User: What surface of the target does this antibody Fv cover? The target is Fumarase D from Pantoea, possibly just one domain of it.

Target sequence: MSTNHDDKLANILMGEAIMALLEQGSPVYAEQVKAKLLAMAASERSAIRKQACLRAIDELPGADPRNAAPESDSTVH

Starting design: VH: QVQLVQSGAEVKKPGASVKVSCKASGYGVLHYFLHWVRQAPGQGLEWMGYILMAYNYIKYNEKFKGKATMTSDTSASTAYMELSSLRSDDTAVYYCARPGDDSNAFGYWGQGTTVTVSS VL: DIVMTQSPSTLSASVGDRVTITCKASQSIDKDLAWYQQKPGKAPKLLISDASTLQSGVPSRFSGSGSGTEFTLTISSLQPDDFATYFCQQAYVDLSTFGQGTKLEIK

In silico complex, binder last:
């Protein structure tokens, strides 16, 4: 059963990651937000919040143009 | 059904290496931390580290850095742990384990892989 | 690192006894404490998570309590199937640690 709690919590945790980066004066690009969410998930004591961090990462764009372009358009093997 | 099935027992000589596998099924394997735990004969449990396959995000217990290398093959839902430069005190049962659905405690365990290092 | 210390190391008891195993953390871990049962040749089995949450399929004679630095596992009326080794684990931080174990033997 899909739960709207999971989606809402993922958005909250995305916001927490962004705010933490802003408070630190850090860039708020997709890679920094992803790294922050991974660190949050690794140290998160709540299983529900840990999974929500991981879902939040899945919502981020595949933001590095070099990483996105090679894999999406051609299989070199 | 969540299942973690590990590779079979290994007997190695000092100086060799060994690669233990843990094949996961019955859940979305990419988004759960998968832990490695060892148990030497007659001893307690030692946490070795974890891998999150979706992002190749790995954390080692500092004690095992340089000894253990964790990898995965996401297309096969399989995690690996390689132990290098084996010594007799690397003889142990090696487990993979996953958190339970509602907690960080390890609710699911592989059957264990016995690695014996002897001359 | 958080050191988990179990006592006793070995406990001899008879069927029907009430037994208590203690686990101490070197610093507060709130309620992030798990208990495992392990029989020879088998993987550990999770009994209790979050200090007191009994896992599905675990008999109700098992209970856990505590928070902060001191935790207990209690078996209210020991059964033959309960002779095993018991481990506590702090699951609070990245670097998880286990107690050294308590072997529960037939008296």
């Amino acid at each position: 059963m899909s739960t709207n709690h999971d989606d809402k919590l993922a958005n909250i945790l995305m916001g927490e990651a962004i705010m933490a980066l802003l408070e630190q004066g850090s860039p708020v690009y997709a890679e920094q937000v992803k790294a922050k969410l991974l660190a949050m998930a690794a140290s998160e004591r709540s299983a529900i919040r840990k999974q929500a961090c991981l879902r939040a990462i899945d919502e981020l764009p595949g933001a590095d143009p070099r990483n996105a372009a090679p894999e999406s358009d051609s299989t070199v093997h | 059904q969540v299942q973690l099935v590990q590779s079979g027992a290994e007997v190695k000589k000092p100086g060799a290496s060994v690669k233990v596998s843990c094949k996961a099924s019955g859940y979305g394997v990419l988004h759960y931390f998968l832990h490695w735990v060892r148990q030497a004969p007659g001893q307690g449990l030692e946490w070795m580290g974890y891998i999150l396959m979706a992002y190749n995000y790995i954390k080692y217990n500092e004690k095992f850095k340089g000894k253990a290398t964790m990898t995965s093959d996401t297309s096969a839902s399989t995690a690996y742990m390689e132990l290098s430069s084996l010594r007799s005190d690397d003889t142990a049962v090696y487990y993979c384990a996953r958190p339970g659905d509602d907690s960080n405690a390890f609710g699911y365990w592989g059957q264990g892989t016995t690695v014996t290092v002897s001359s | 690192d958080i050191v988990m210390t179990q006592s006793p190391s070995t406990l001899s008891a008879s069927v029907g006894d009430r037994v208590t195993i203690t686990c101490k953390a070197s610093q507060s871990i709130d309620k992030d404490l798990a208990w495992y049962q392990q029989k020879p040749g088998k993987a550990p089995k999770l009994l209790i998570s979050d200090a007191s949450t009994l896992q599905s399929g675990v008999p109700s004679r098992f209970s856990g309590s505590g928070s902060g630095t001191e935790f207990t596992l209690t078996i209210s009326s020991l059964q033959p199937d309960d002779f095993a080794t018991y481990f506590c684990q702090q699951a609070y931080v990245d670097l998880s640690t286990f107690g050294q174990g308590t072997k529960l033997e037939i008296k």

Reply: It covers a mostly helical surface, from target Lys34 to Asp58. Nonpolar Leu38, Ala41, Ala42, Leu54 and Ile57 lie among charged residues such as Lys50, and a connecting loop carries Glu44 and Arg45. The heavy chain covers the helices, while the light chain meets the loop. Numbering is sequential along each chain, not by an antibody scheme. All structures and binding effects here are computed rather than measured, and may be mistaken.

User: What does heavy Y57Q do?

Reply: Heavy Tyr57, in CDR-H2, rests against target Leu38. With glutamine there, the design ranks worse, so the start remains the parent sequence, the best so far and the base for further mutations. No reliable pose emerges, but a flexible polar amide probably covers leucine less well than a ring does.

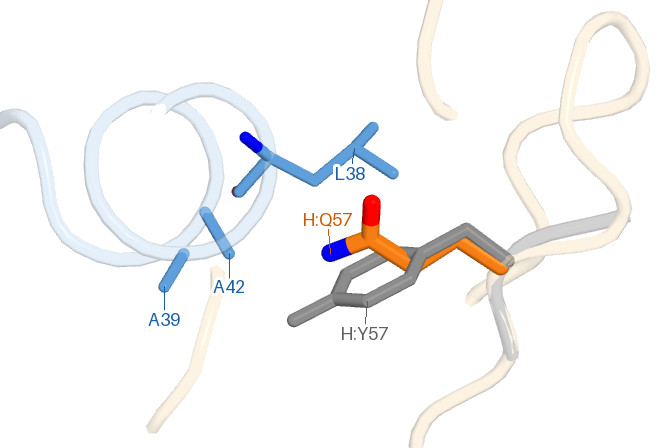
Heavy Y57Q is laid onto the parent's pose, with the old side chain gray, the new one orange, and target Leu38, Ala39 and Ala42 blue. These views use one predicted model apiece and draw its polar contacts as dashes; a bond that most other predictions lack is treated as absent in the text.

User: And heavy H31K?

Reply: Heavy His31, in CDR-H1, touches target Leu54 and makes a backbone hydrogen bond to Gln51. Predicted affinity increases, and this becomes the parent sequence. In a shifted pose, lysine keeps the backbone bond and trades the Leu54 contact for a salt bridge with target Asp58. Its reach and positive charge likely explain the gain.

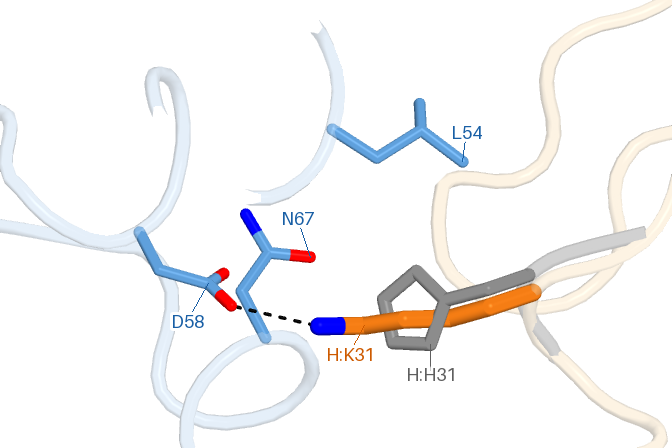
Heavy H31K is shown with target Leu54, Asp58 and Asn67.

User: What about heavy D102E?

Reply: Heavy Asp102, in CDR-H3, only grazes target Ala47. The mutation is predicted to be harmless, but is not carried forward. Glutamate grazes the same alanine, so the extra length apparently finds nothing useful.

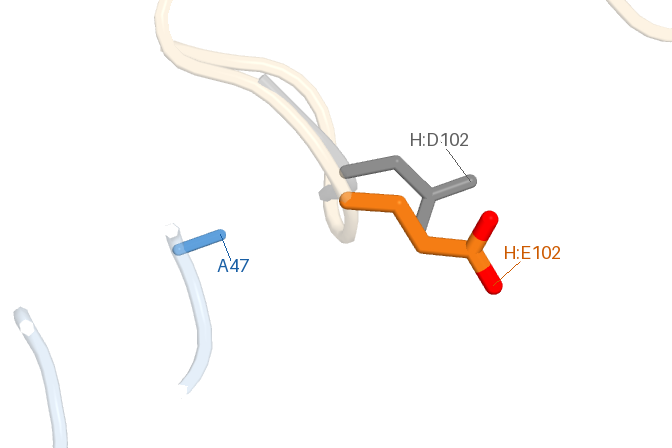
Heavy D102E appears beside target Ala47.

User: How does light Y92F fare?

Reply: Light Tyr92, in CDR-L3, lies against target Ser43 and Arg45. The design ranks about the same, and tyrosine stays. Phenylalanine retains only the Arg45 contact, which suggests that the hydroxyl and the Ser43 contact contribute little.

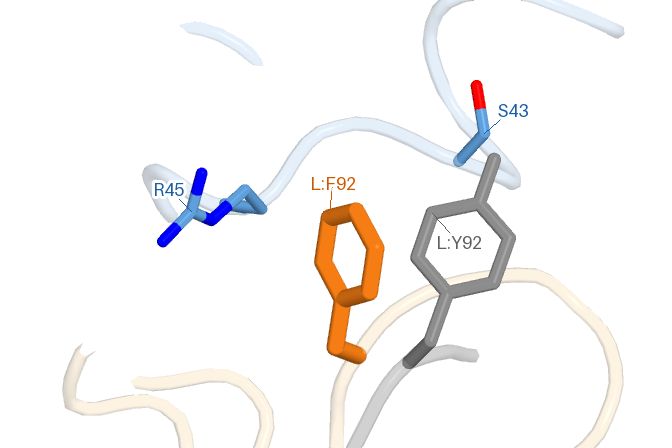
Light Y92F is drawn with target Ser43 and Arg45.

User: What if it is paired, as heavy Y50K + light Y92F?

Reply: Heavy Tyr50, in CDR-H2, just brushes target Ala42, while light Tyr92 meets Ser43 and Arg45. Predicted affinity decreases, and the pair is dropped. The pose moves, light Phe92 stays on Arg45, and the new lysine touches Ala42 and hydrogen-bonds to its backbone. Heavy Tyr55 and Tyr57 also pick up target Pro65 and Ala42, respectively. However, the lysine sits near the target's own Lys50. Since Y92F alone is neutral, repulsion between these positive charges is the likely cost.

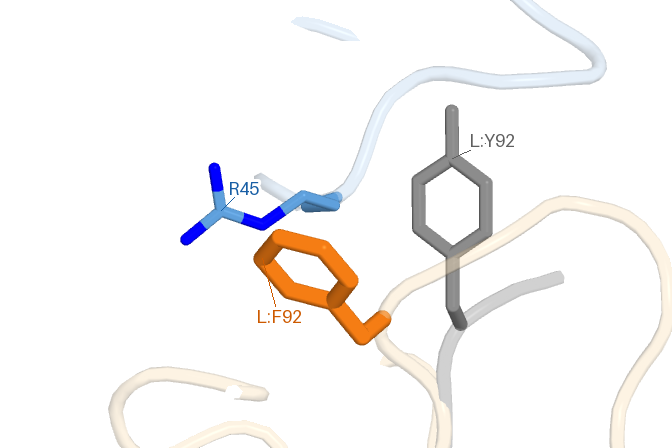
Light Y92F, one of the pair, is shown with target Arg45.

User: What happens with heavy F33E?

Reply: Heavy Phe33, in CDR-H1, nestles against target Ala41, Ala42 and Lys50. This design ranks far worse and has no dependable pose. Glutamate might seem a partner for that lysine, but the site probably needs a broad nonpolar face against the alanines and the lysine's hydrocarbon stem.

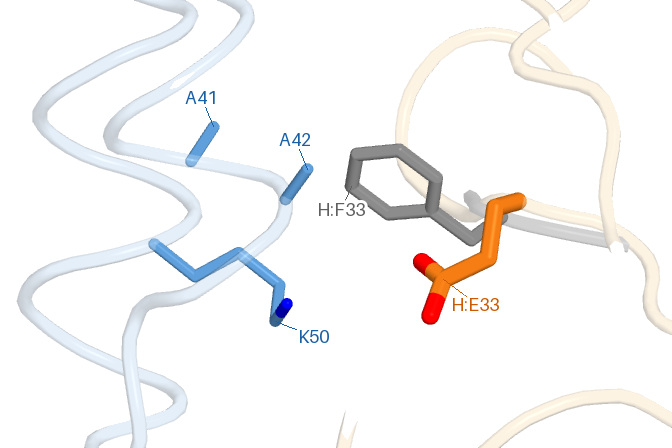
Heavy F33E is overlaid on the parent's pose near target Ala41, Ala42 and Lys50.

User: And heavy Y55V + Y57V?

Reply: Both CDR-H2 tyrosines touch target Leu38, and heavy Tyr55 also reaches Ile57. The pair is predicted to be very harmful, and the binder cannot be placed with confidence. Valine is hydrophobic but presumably too short to cover this patch. How the loss divides between the positions is unknown.

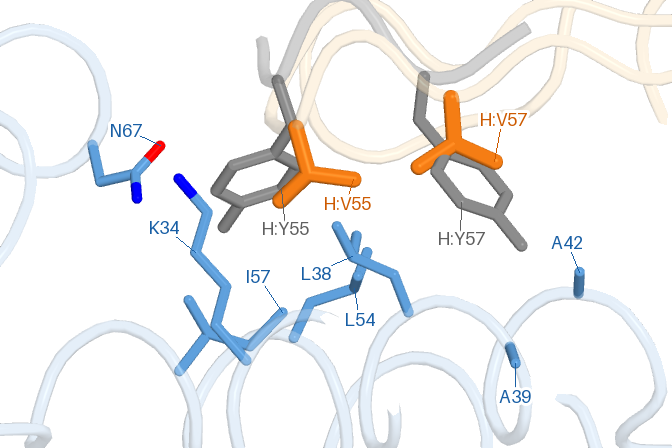
Heavy Y55V + Y57V is laid onto the parent's pose beside target residues including Lys34, Leu38, Leu54 and Ile57.

User: What does heavy Y57K do?

Reply: It replaces the ring lying on target Leu38, and the design ranks worse, so the parent sequence stands. The new contacts are uncertain. As with glutamine, a flexible chain with a polar tip seems a poor substitute on a nonpolar surface.

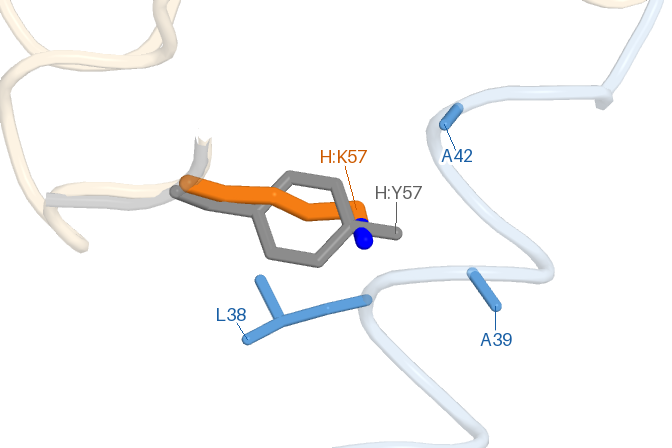
Heavy Y57K is overlaid on the parent's pose with target Leu38, Ala39 and Ala42.

User: How about heavy Y50F + light V93P?

Reply: Heavy Tyr50 skims target Ala42, and light Val93, in CDR-L3, rests on it. Together the mutations are predicted to be helpful, and both enter the parent sequence. Heavy Phe50 and Tyr57 now settle against Ala42, while light Pro93 lies along target Ser43, Glu44 and Arg45. A closer fit around the helix end and loop may be the reason, though neither mutation can be credited alone.

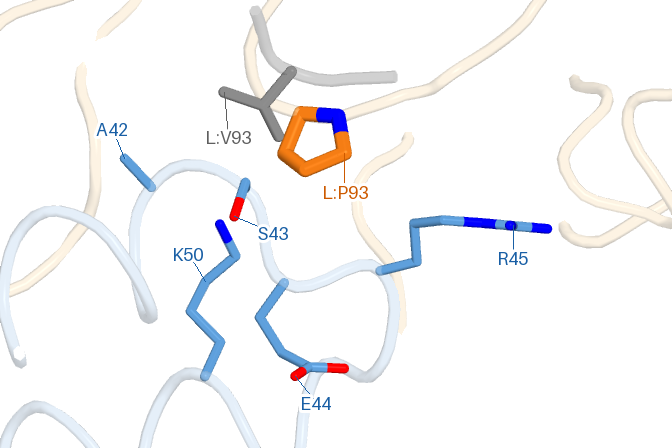
Light V93P is shown with target Ala42, Ser43, Glu44, Arg45 and Lys50.

User: What comes of heavy S103T?

Reply: Heavy Ser103, in CDR-H3, has only a glancing contact with target Ala47. Predicted affinity is essentially unchanged, and serine stays. Threonine makes the same marginal contact, so its added methyl seems to bury little.

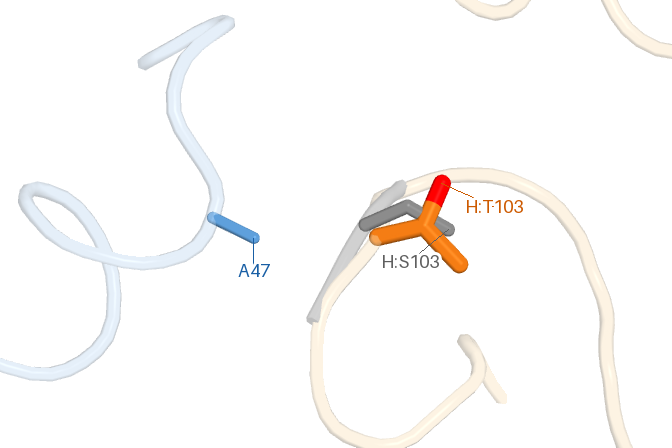
Heavy S103T appears next to target Ala47.

User: And heavy K31N + light D94W?

Reply: Heavy Lys31 forms the salt bridge with target Asp58, and light Asp94, in CDR-L3, touches target Ala42 and Ser43. Predicted affinity decreases sharply, so neither is kept. There is no trustworthy pose to inspect. Asparagine lacks the charge for the bridge and tryptophan may crowd the helix end, so either or both could be responsible.

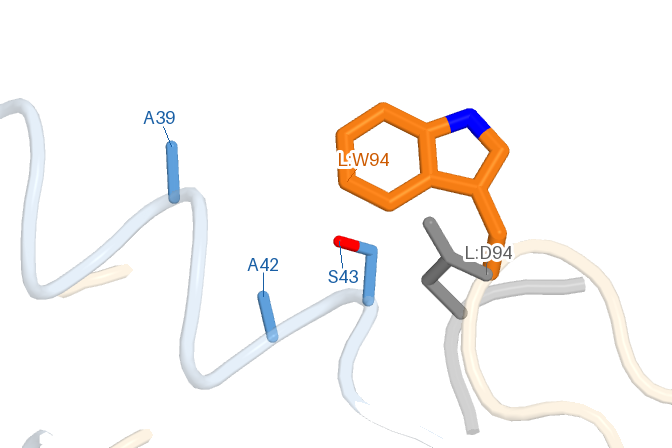
Light D94W is laid onto the parent's pose near target Ala39, Ala42 and Ser43.

User: What about heavy Y57P?

Reply: Heavy Tyr57 now spans target Leu38 and Ala42. With proline the design ranks far worse. Proline hardly reaches Leu38, and the pose shifts. Heavy Lys31 gains a backbone bond to target Gln51, but both it and heavy Tyr55 lose their polar links to Asp58, and heavy Asn104 loses its bond to the backbone of target Glu44. Besides removing the ring, proline may distort CDR-H2.

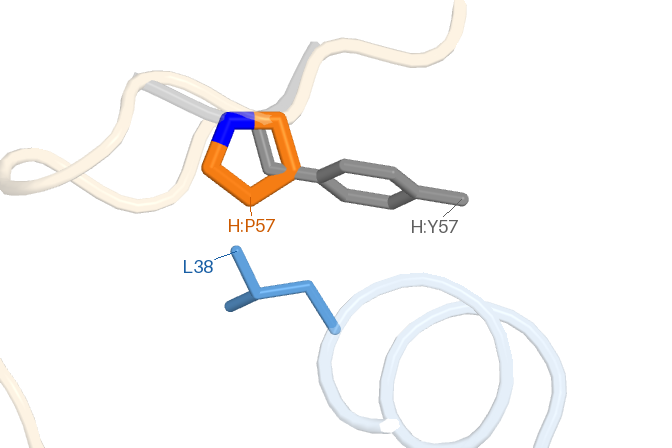
Heavy Y57P is drawn with target Leu38.

User: How does heavy Y55D do?

Reply: Heavy Tyr55 lies across target Lys34, Leu38 and Ile57 and hydrogen-bonds to Asp58. The mutation is predicted to be harmful and is set aside. Aspartate forms a salt bridge with Lys34 and still touches Leu38, but gives up Ile57 and Asp58. The new charge pair apparently cannot replace a large ring and its hydroxyl.

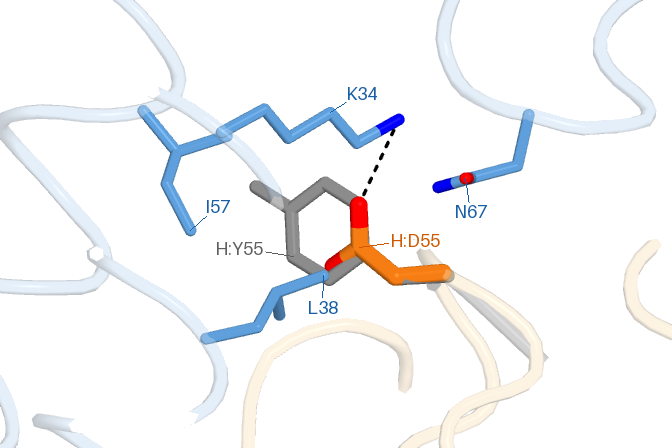
Heavy Y55D is shown among target Lys34, Leu38, Ile57 and Asn67.

User: And heavy F33N?

Reply: Heavy Phe33 still sits against target Ala41, Ala42 and Lys50. Predicted affinity decreases greatly, leaving no reliable pose. Since neutral asparagine suffers as glutamate does, the missing ring is a likelier explanation than charge alone.

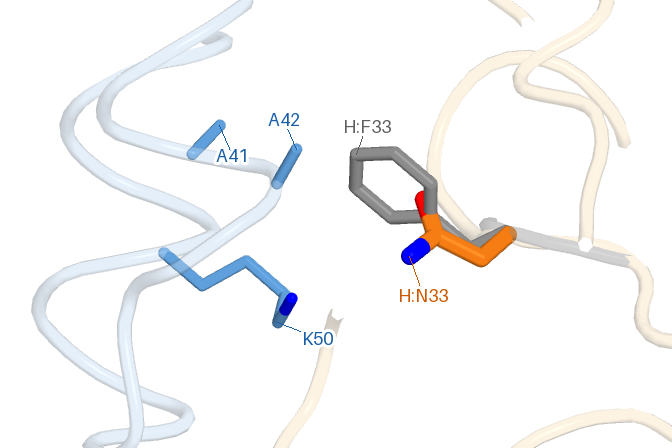
Heavy F33N is overlaid on the parent's pose beside target Ala41, Ala42 and Lys50.

User: What does heavy P99E do?

Reply: Heavy Pro99, in CDR-H3, has no consistent contact with the target. The design ranks better and becomes the parent sequence. Glutamate forms a salt bridge with target Lys50, probably helping because it supplies a countercharge while heavy Phe33 stays in place. The pose also shifts: heavy Tyr27 meets target Glu71, and heavy Lys31 gains hydrogen bonds to Gln51 and the Asn67 backbone. Meanwhile light Pro93 leaves target Glu44 and Arg45, and light Asp94 leaves Ser43.

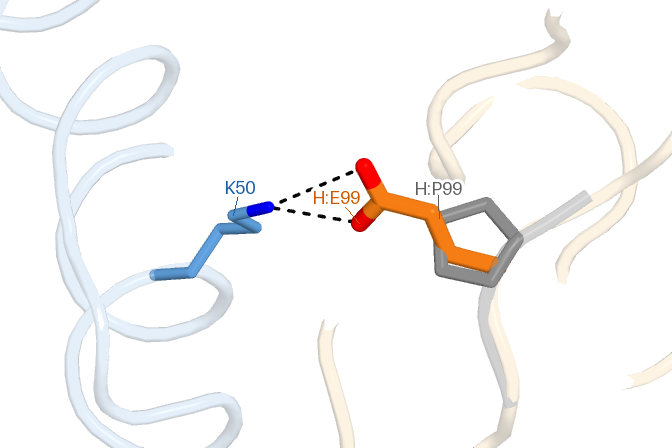
Heavy P99E appears with target Lys50.

User: How about heavy L52I + Y57F?

Reply: In CDR-H2, heavy Leu52 touches target Leu54, and heavy Tyr57 covers Leu38 and Ala42. The pair ranks worse and is not kept. Both new residues retain those partners, so their own contacts do not explain the result. Elsewhere, light Pro93 regains target Glu44, but heavy Phe50 loses Ala42, and heavy Lys31 loses its Gln51 bond and its packing against Asn67. These indirect losses may matter, but cannot be assigned to either mutation.

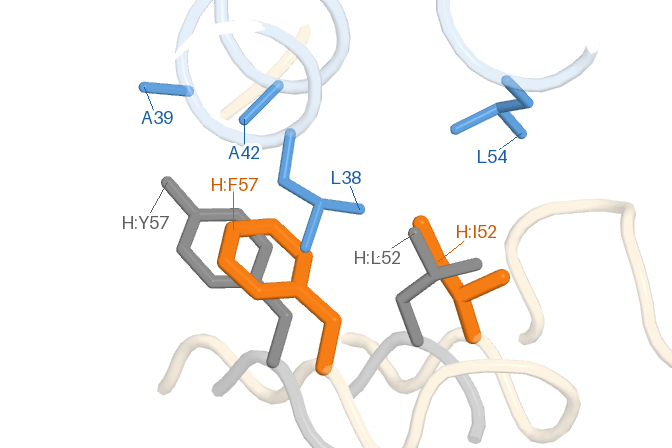
Heavy L52I + Y57F is shown with target Leu38, Ala39, Ala42 and Leu54.

User: What happens with heavy Y27H?

Reply: Heavy Tyr27, in CDR-H1, leans on target Glu71. The change is predicted to be harmless, and the parent sequence stays as it is. Histidine finds no lasting partner, and heavy Tyr32 loses touch with target Gln51, suggesting that both contacts are dispensable.

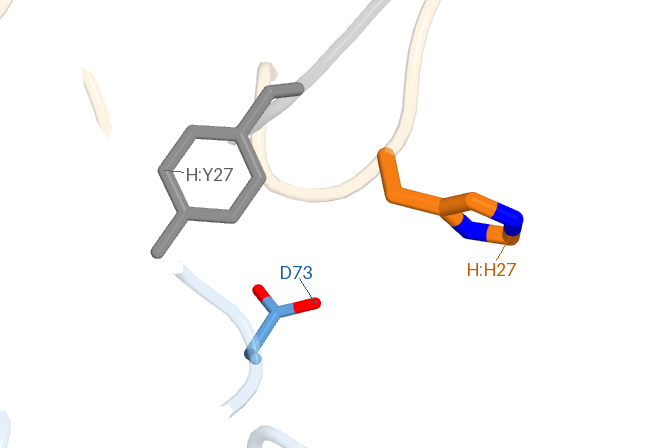
Heavy Y27H is drawn with target Asp73.

User: And heavy V29S?

Reply: Heavy Val29, also in CDR-H1, makes no stable target contact. The design ranks level with the parent sequence and is not adopted. Serine finds no partner either, and heavy Tyr27 swaps target Glu71 for Pro70, apparently at no cost.

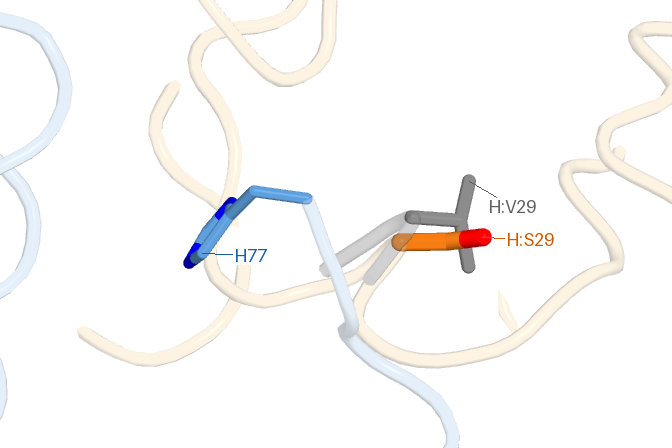
Heavy V29S is shown with target His77.

User: Which design is best overall?

Reply: The one carrying heavy H31K + Y50F + P99E and light V93P. It ranks far better than the start, and its interface is predicted with confidence.

Final design: VH: QVQLVQSGAEVKKPGASVKVSCKASGYGVLKYFLHWVRQAPGQGLEWMGFILMAYNYIKYNEKFKGKATMTSDTSASTAYMELSSLRSDDTAVYYCAREGDDSNAFGYWGQGTTVTVSS VL: DIVMTQSPSTLSASVGDRVTITCKASQSIDKDLAWYQQKPGKAPKLLISDASTLQSGVPSRFSGSGSGTEFTLTISSLQPDDFATYFCQQAYPDLSTFGQGTKLEIK

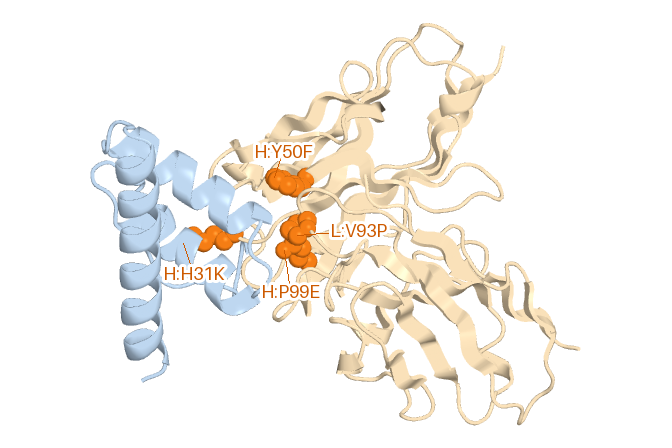
The whole final complex is shown with the target pale blue, the binder pale orange, and side chains that differ from the start as orange spheres.

User: What does this target want from a binder?

Reply: The predictions favor aromatic rings over its nonpolar helical surface. Heavy Phe33 covers target Ala41, Ala42 and Lys50, heavy Tyr57 covers Leu38 and Ala42, and heavy Tyr55 spans Lys34, Leu38, Leu54 and Ile57 while hydrogen-bonding to Asp58. Heavy Phe50, on target Ala42, is favored jointly with light Pro93.

Around the rings, they favor complementary charges: heavy Lys31 for target Asp58, and heavy Glu99 for target Lys50. Light Asp30 and Asp32 pair with target Arg45, and heavy Asn104 bonds to the target's loop backbone, though no mutation tests these three. Light position 92 accepts either tyrosine or phenylalanine against Arg45, and the changes tried at heavy 27, 29, 102 and 103 make little difference.

The predictions disfavor replacing the rings at heavy 33, 55 or 57 with small, polar or charged side chains, even when a salt bridge results. They also argue against proline at heavy 57 and a positive charge at heavy 50, near target Lys50. Modelled binding benefits when a new charge meets an opposite one and leaves the aromatic contacts intact.